User: The target is a histidine kinase/HSP90-like ATPase domain-containing protein from unclassified Spirochaetota.

Target sequence: MNDNKEVKIHLSIKPTWSILKEVHEKTETFLKNKNFKIDFIEATIMCGAELVENAIKYGSEDEGHSIITFDLTTHEGEVVITVTNGIKDEKDALNVKTHIDKVKRTDDPGKLYTERLMELMENPKPGVSQLGLYRIAYEGEFKLDYIFKNKLLSVIAQRKY

Starting minibinder: NPRIDFLYRQILAYLEEVRQLYEAIAATGDPDSPEARRLKAELERVKAENEEVIKQFIEAIEAAR

Structure prediction before any mutation:
Amino acid sequence: MNDNKEVKIHLSIKPTWSILKEVHEKTETFLKNKNFKIDFIEATIMCGAELVENAIKYGSEDEGHSIITFDLTTHEGEVVITVTNGIKDEKDALNVKTHIDKVKRTDDPGKLYTERLMELMENPKPGVSQLGLYRIAYEGEFKLDYIFKNKLLSVIAQRKY
Amino acid sequence: NPRIDFLYRQILAYLEEVRQLYEAIAATGDPDSPEARRLKAELERVKAENEEVIKQFIEAIEAAR
């Protein structure tokens, strides 16, 4: 991550579902004002929504609410979304890590997405499916990464434009 | 793509229904109870009902490539 990148949207909010509307509206307004193409705006809104929904799931599962941080930056032809939330259970961080590592390693995100869908159909399990990460990679054409430090999970999505 | 978004939302609804059924089965405390067996049968019905949606979604995202 480049520390000199300009932050264009920054939200620091309790994990409530109303944050999704705010993220959507701020992202749409900002990108429209910069004359981005509609397909790129829609992909970026989708990516933000999927990442924030994931963060809310971890924050709403127990009494210890954590603040969700949403950051969107544009710099030198690249958009970067970073969503940060607290993770109390290391199993949840491992779950995210496992799926992002698969997405990062693949040379065929579409195949990986369909394989995940088939896996969920044949072996439905309790817990977070992380299907949104595969959607971000394939439908959104974002590259994914993560940082897990001090019980804080940051998921980073970037796409060139 | 409205078709892909529609199918995706149906898949999410399916996954949530599965999650709820697993929680309900666990809540019985006895996987061999009549209630647990009924819930497991419902889970299989839900899986069968959604098999076609998932296949249609896969076809739609592959066709859009």

All structures and binding changes here are computed rather than measured.

Could you tell me whether E62P in the binder improves predicted affinity?

Expert: No, predicted affinity is steady. E62, on helix 2, only grazes target T114. P62 makes a backbone hydrogen bond to target Y138, and binder R65 gains a salt bridge with E141, without net benefit. The parent stays.

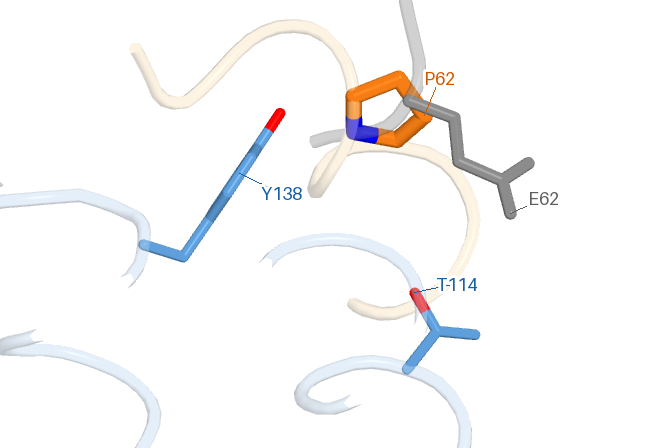
E62P near target T114 and Y138, with the old side chain gray, the new orange and target residues blue. The close-ups each come from a single predicted structure, whose polar contacts are dashed; only those that persist from model to model count as bonds in the text.

User: Is the I11T/I58F variant a poorer binder than the parent?

Expert: No, it is predicted to bind better. On helix 1, T11 gives up most of the isoleucine's contact with target L117. On helix 2, F58 keeps target T114, L117 and M118 and adds M121. Binder E16 and R19 also reach target Y58. Broader coverage may help, but neither substitution is isolated. This becomes the parent.

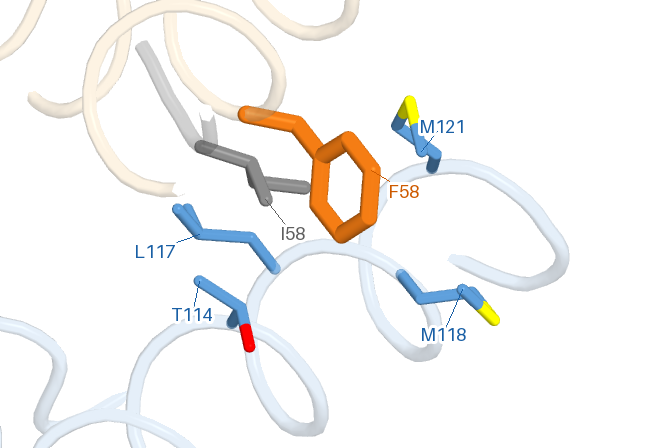
I58F with target T114, L117, M118 and M121.

User: Should I expect L12F with K47W to leave binding intact, or change it?

Expert: Expect a large change for the worse. The binder docks differently: F12 meets target M121 where leucine had no consistent partner, and W47 lies against Y113, T114 and L117, whereas lysine touched P124. The new aromatics may favor a competing, poorer arrangement.

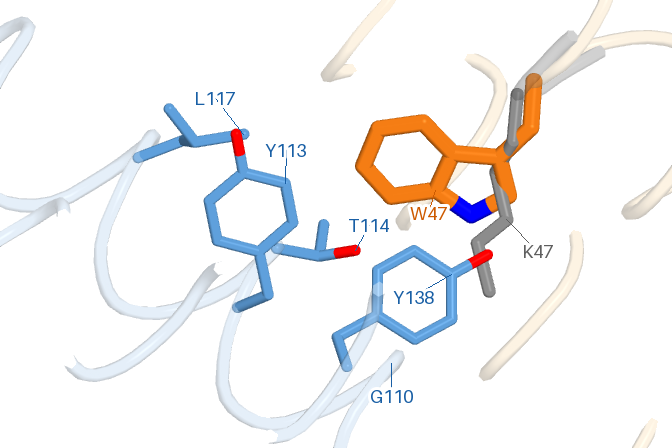
K47W with target Y113, T114 and L117, the old binder overlaid on the new pose.

User: Does E51L with F58I make the association less stable?

Expert: No, the modelled association becomes more stable. E51 had no lasting contact, while L51 rests against target M121, as binder K55 now does. Restored I58 releases M121 but keeps T114, L117 and M118. Leucine plausibly suits the nonpolar methionine, though the substitutions share the credit. This is the new parent, carrying I11T and E51L.

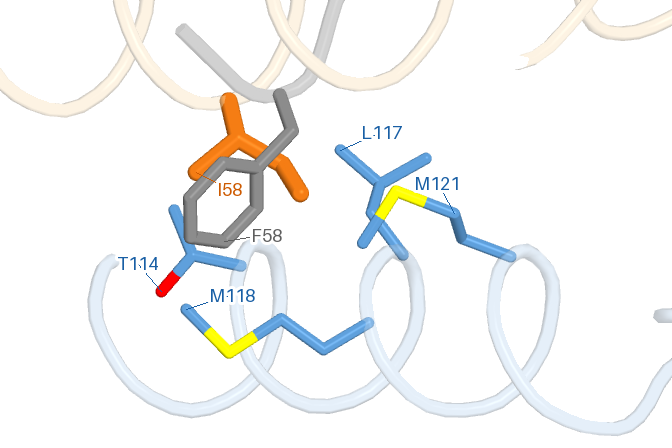
F58I with target T114, L117, M118 and M121.

User: Does L15K with Y22F improve affinity?

Expert: No, predicted affinity drops sharply, and no reliable binding arrangement emerges. On the parent's helix 1, L15 contacts target L120 and Y22 hydrogen-bonds to the P124 backbone. Putting a charge against leucine or removing that hydroxyl could each be costly.

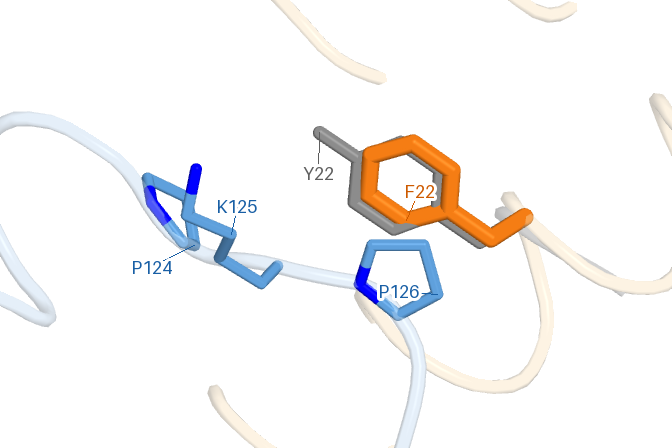
Y22F by target P124, K125 and P126, with the variant overlaid on the earlier pose.

User: Is D5F/V18T a poorer binder than the parent?

Expert: Yes, much poorer in the prediction. D5 loses its salt bridge with target R135, V18 loses its contact with P124, and the binder shifts. Neither replacement finds a regular partner, so helix 1 seemingly loses two footholds.

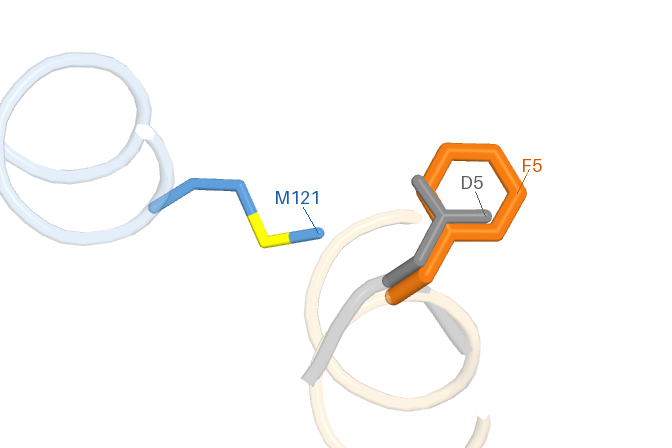
D5F with target M121 drawn, the old binder overlaid on the new pose.

User: Should I expect L15A with I54W to change binding?

Expert: Yes, expect it to be far worse, with no dependable placement of the binder. Alanine may be too short to replace L15 against target L120, and tryptophan too bulky for I54's place against L117 and M121.

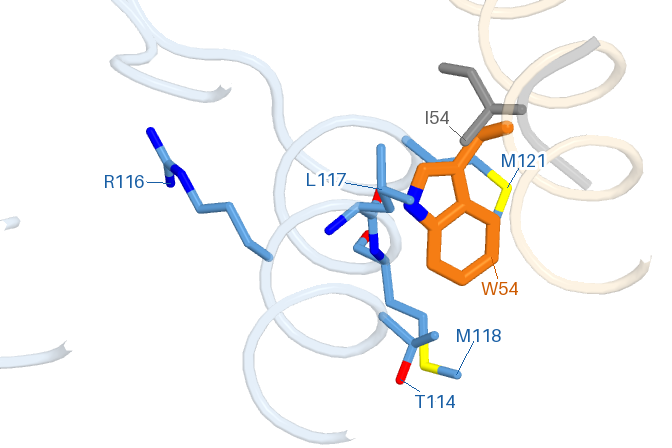
I54W near target L117, M118 and M121, with the variant overlaid on the earlier pose.

User: Does I54K with K55Y destabilize the association?

Expert: Yes, greatly, as modelled. K54 keeps target M121 and forms a salt bridge with E122, but leaves L117. Y55 loses the lysine's contact with M121, and binder L51 loses M121 too. The charge pair apparently cannot repay the lost nonpolar packing.

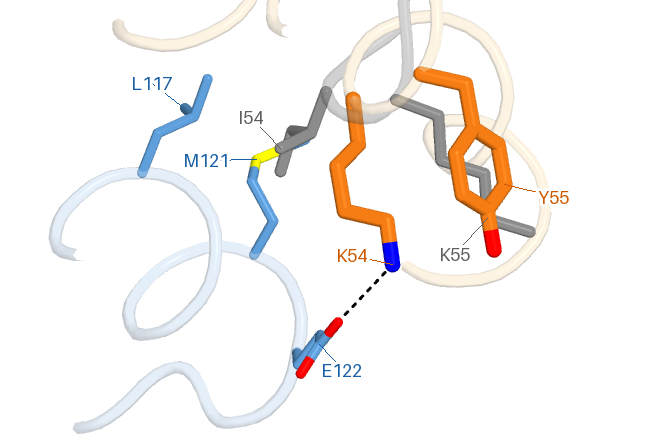
I54K and K55Y with target L117, M121 and E122.

User: Can you tell me whether R9K with R19E improves affinity?

Expert: No, computed affinity holds steady. K9 lacks the arginine's salt bridges with target E50 and E53, but also avoids the like-charged R135, perhaps an even trade. E19 hydrogen-bonds to the backbone of G127, which R19 rested against. The parent stays.

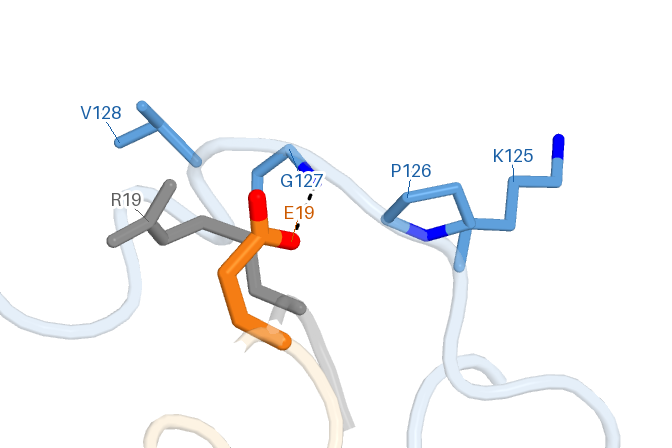
R19E beside target K125, P126, G127 and V128.

User: Does I54P/R65Q bind more poorly than the parent?

Expert: Yes, it is predicted to be far poorer and finds no convincing pose. Proline may disrupt helix 2 where I54 meets target L117 and M121. At the binder's tail, glutamine cannot reproduce R65's salt bridge with target D108.

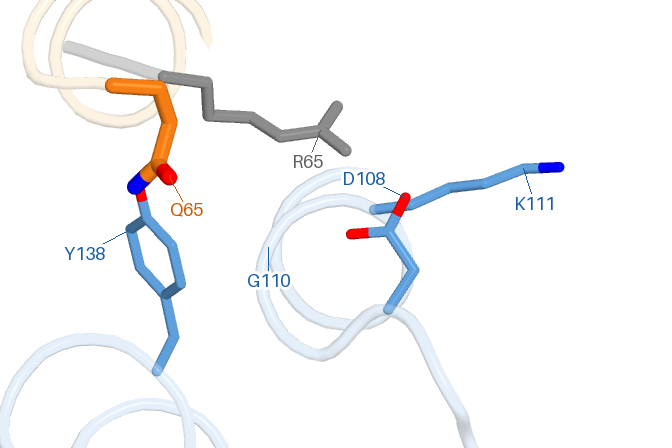
R65Q near target D108, G110, K111 and Y138, with the variant overlaid on the earlier pose.

User: Would Y8E with R9Y leave binding intact?

Expert: No, predicted binding becomes much worse. Y8 hydrogen-bonds to target E50 and lies against L131, G132 and R135. E8 pairs with R135 and bonds to Y113, but covers less and approaches the negative E139. Y9 loses the arginine's salt bridges. Since K9 seemed tolerated, I suspect mainly position 8.

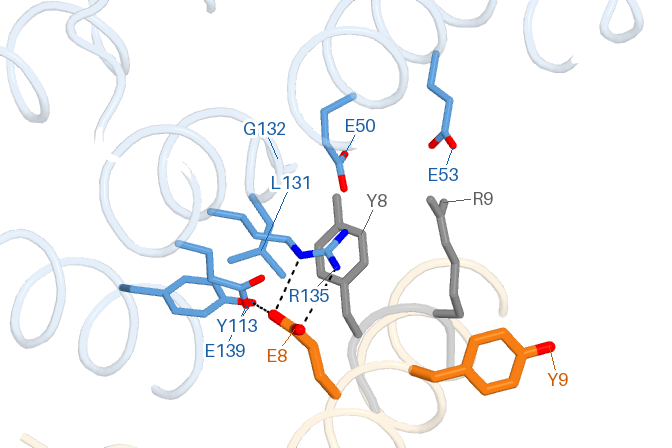
Y8E and R9Y with target E50, E53, L131, R135 and E139.

User: Does R9H alone make the association less stable?

Expert: No, modelled stability is about the same. H9 only brushes target R135 and loses the bridges to E50 and E53, so these look dispensable. The parent stays.

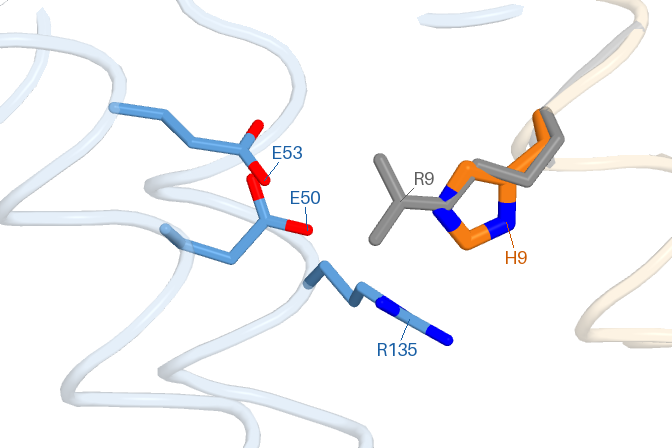
R9H with target E50, E53 and R135.

User: Is affinity improved by Y14F with V18Y?

Expert: No, predicted affinity drops. F14 settles against target P124, which Y14 hardly reached. Y18 keeps valine's P124 contact, adds K125 and bonds to the P124 backbone, while binder Y22 loses that bond and K125. The new tyrosine seems to displace an existing partner.

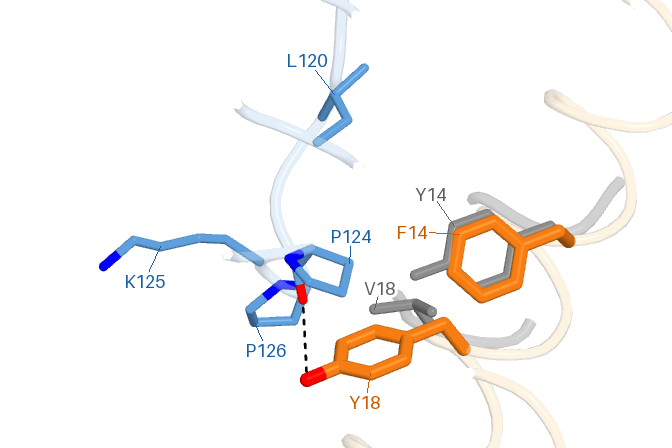
V18Y and Y14F with target L120, P124, K125 and P126.

User: Is I61Y a poorer binder than the parent?

Expert: Yes, far poorer by prediction. I61, late in helix 2, sits against target Y113, T114 and Y138, while Y61 keeps only Y138. The binder shifts, and even its distant Y22 loses the bond to P124. The ring is probably too large here.

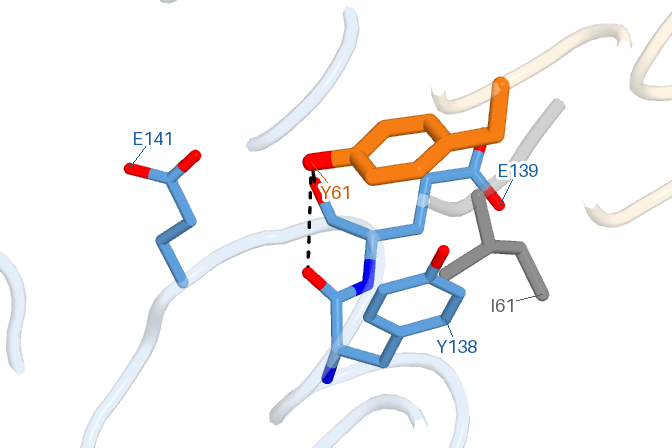
I61Y with target Y138, E139 and E141, the old binder overlaid on the new pose.

User: Should I expect R9Q with F57E to preserve binding, or change it?

Expert: Expect a steep decline. Q9 drops the salt bridges and just skims target R135, much as the tolerated H9 does. That points toward helix 2, where E57 keeps L117 but swaps phenylalanine's packing against Y113 for a hydrogen bond.

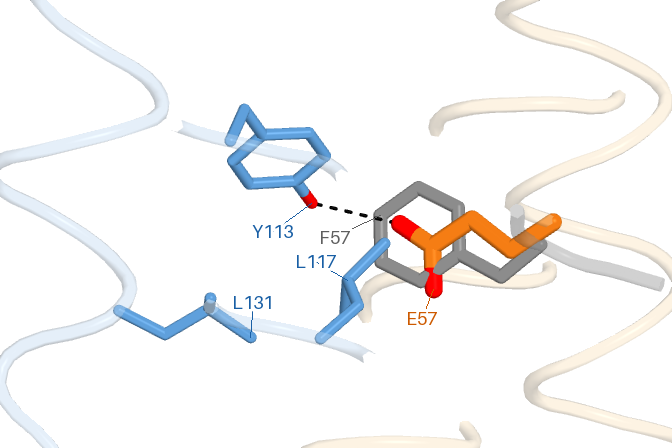
F57E with target Y113, L117 and L131.

User: Does F57Y make the association less stable?

Expert: No, the predicted association becomes more stable. Y57 leaves target L117 but stays against Y113 and hydrogen-bonds to both Y113 and E139. The binder shifts: its N1 reaches E42, I4 meets E139 and L15 gains M121, while Y8 leaves L131. Unlike glutamate, tyrosine offers a ring plus a hydrogen-bond donor, which likely suits this spot. This becomes the parent.

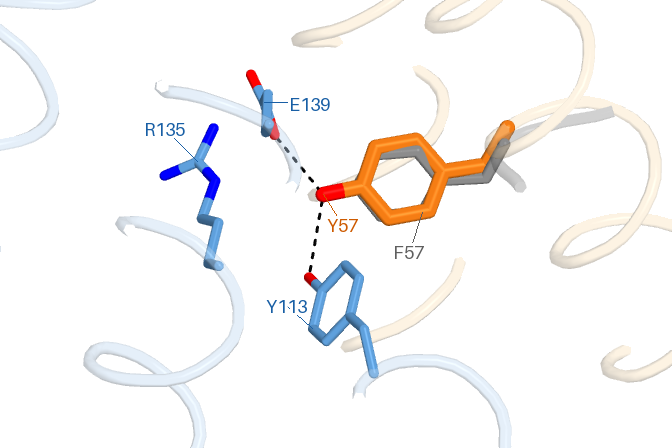
F57Y with target Y113, R135 and E139, the old binder overlaid on the new pose.

User: Could you tell me whether R65Y raises affinity?

Expert: No, computed affinity falls a long way. In this parent, R65 forms a salt bridge with target E141 and bonds to the Y138 backbone. Y65 merely leans on Y138, and the binder shifts, pulling its L15 and V18 off M121. The arginine appears to anchor this end.

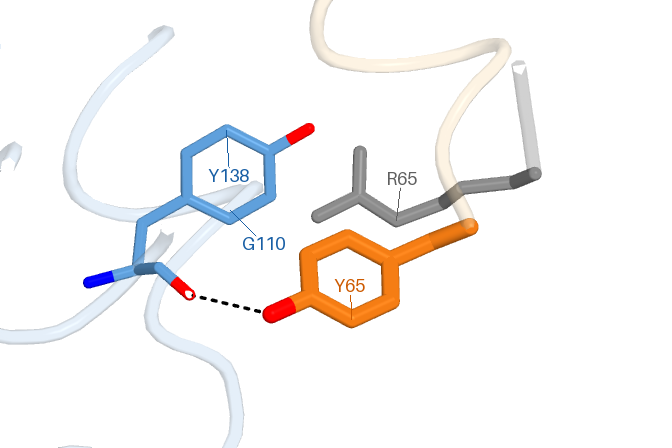
R65Y with target G110 and Y138, the old binder overlaid on the new pose.

User: Is N1S a poorer binder than the parent?

Expert: No, it is predicted to be equivalent. Both residues bond to target E42 through their backbone, so the side chain probably matters little. The parent stays.

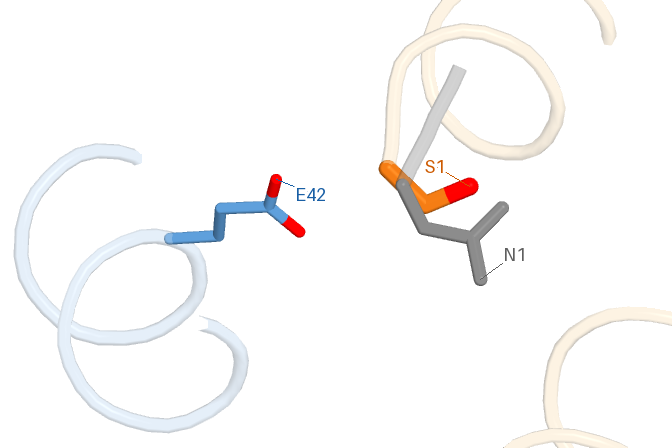
N1S with target E42.

User: Which design is best overall, and what does this target want?

Expert: The best carries I11T, E51L and F57Y, and is predicted to bind far better than the start.

Final sequence: NPRIDFLYRQTLAYLEEVRQLYEAIAATGDPDSPEARRLKAELERVKAENLEVIKQYIEAIEAAR

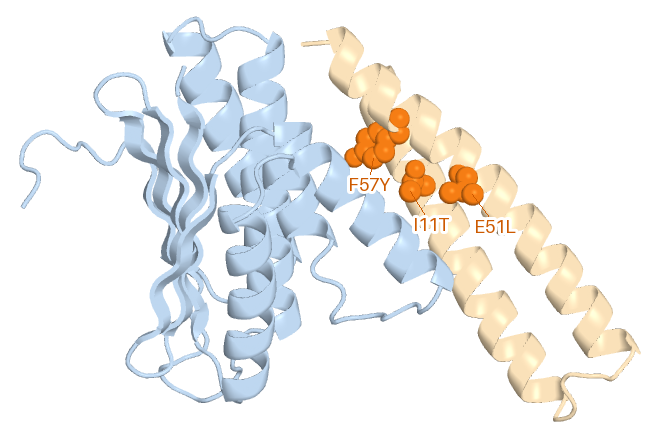
The final complex, target pale blue and binder pale orange, with side chains that differ from the start as orange spheres.

The predictions favor medium-sized nonpolar side chains over the target's L117, M118, L120 and M121, supplied by binder L15, V18, L51 and I54, with I58 and I61 against target Y138. At binder position 57 they favor tyrosine, which both packs and hydrogen-bonds at target Y113 and E139.

Polar anchors surround this core: binder D5 pairs with R135, Y8 bonds to E50, Y22 bonds to the backbone of M121 and E122, and R65 pairs with E141. Positions 1 and 9 look tolerant.

The predictions disfavor tyrosine at 61 or 65. With less certainty, because these came in paired substitutions, they also argue against charge at 15, 54 or 57, proline at 54, bulky aromatics at 18, 47 or 54, and losing D5, Y8 or Y22.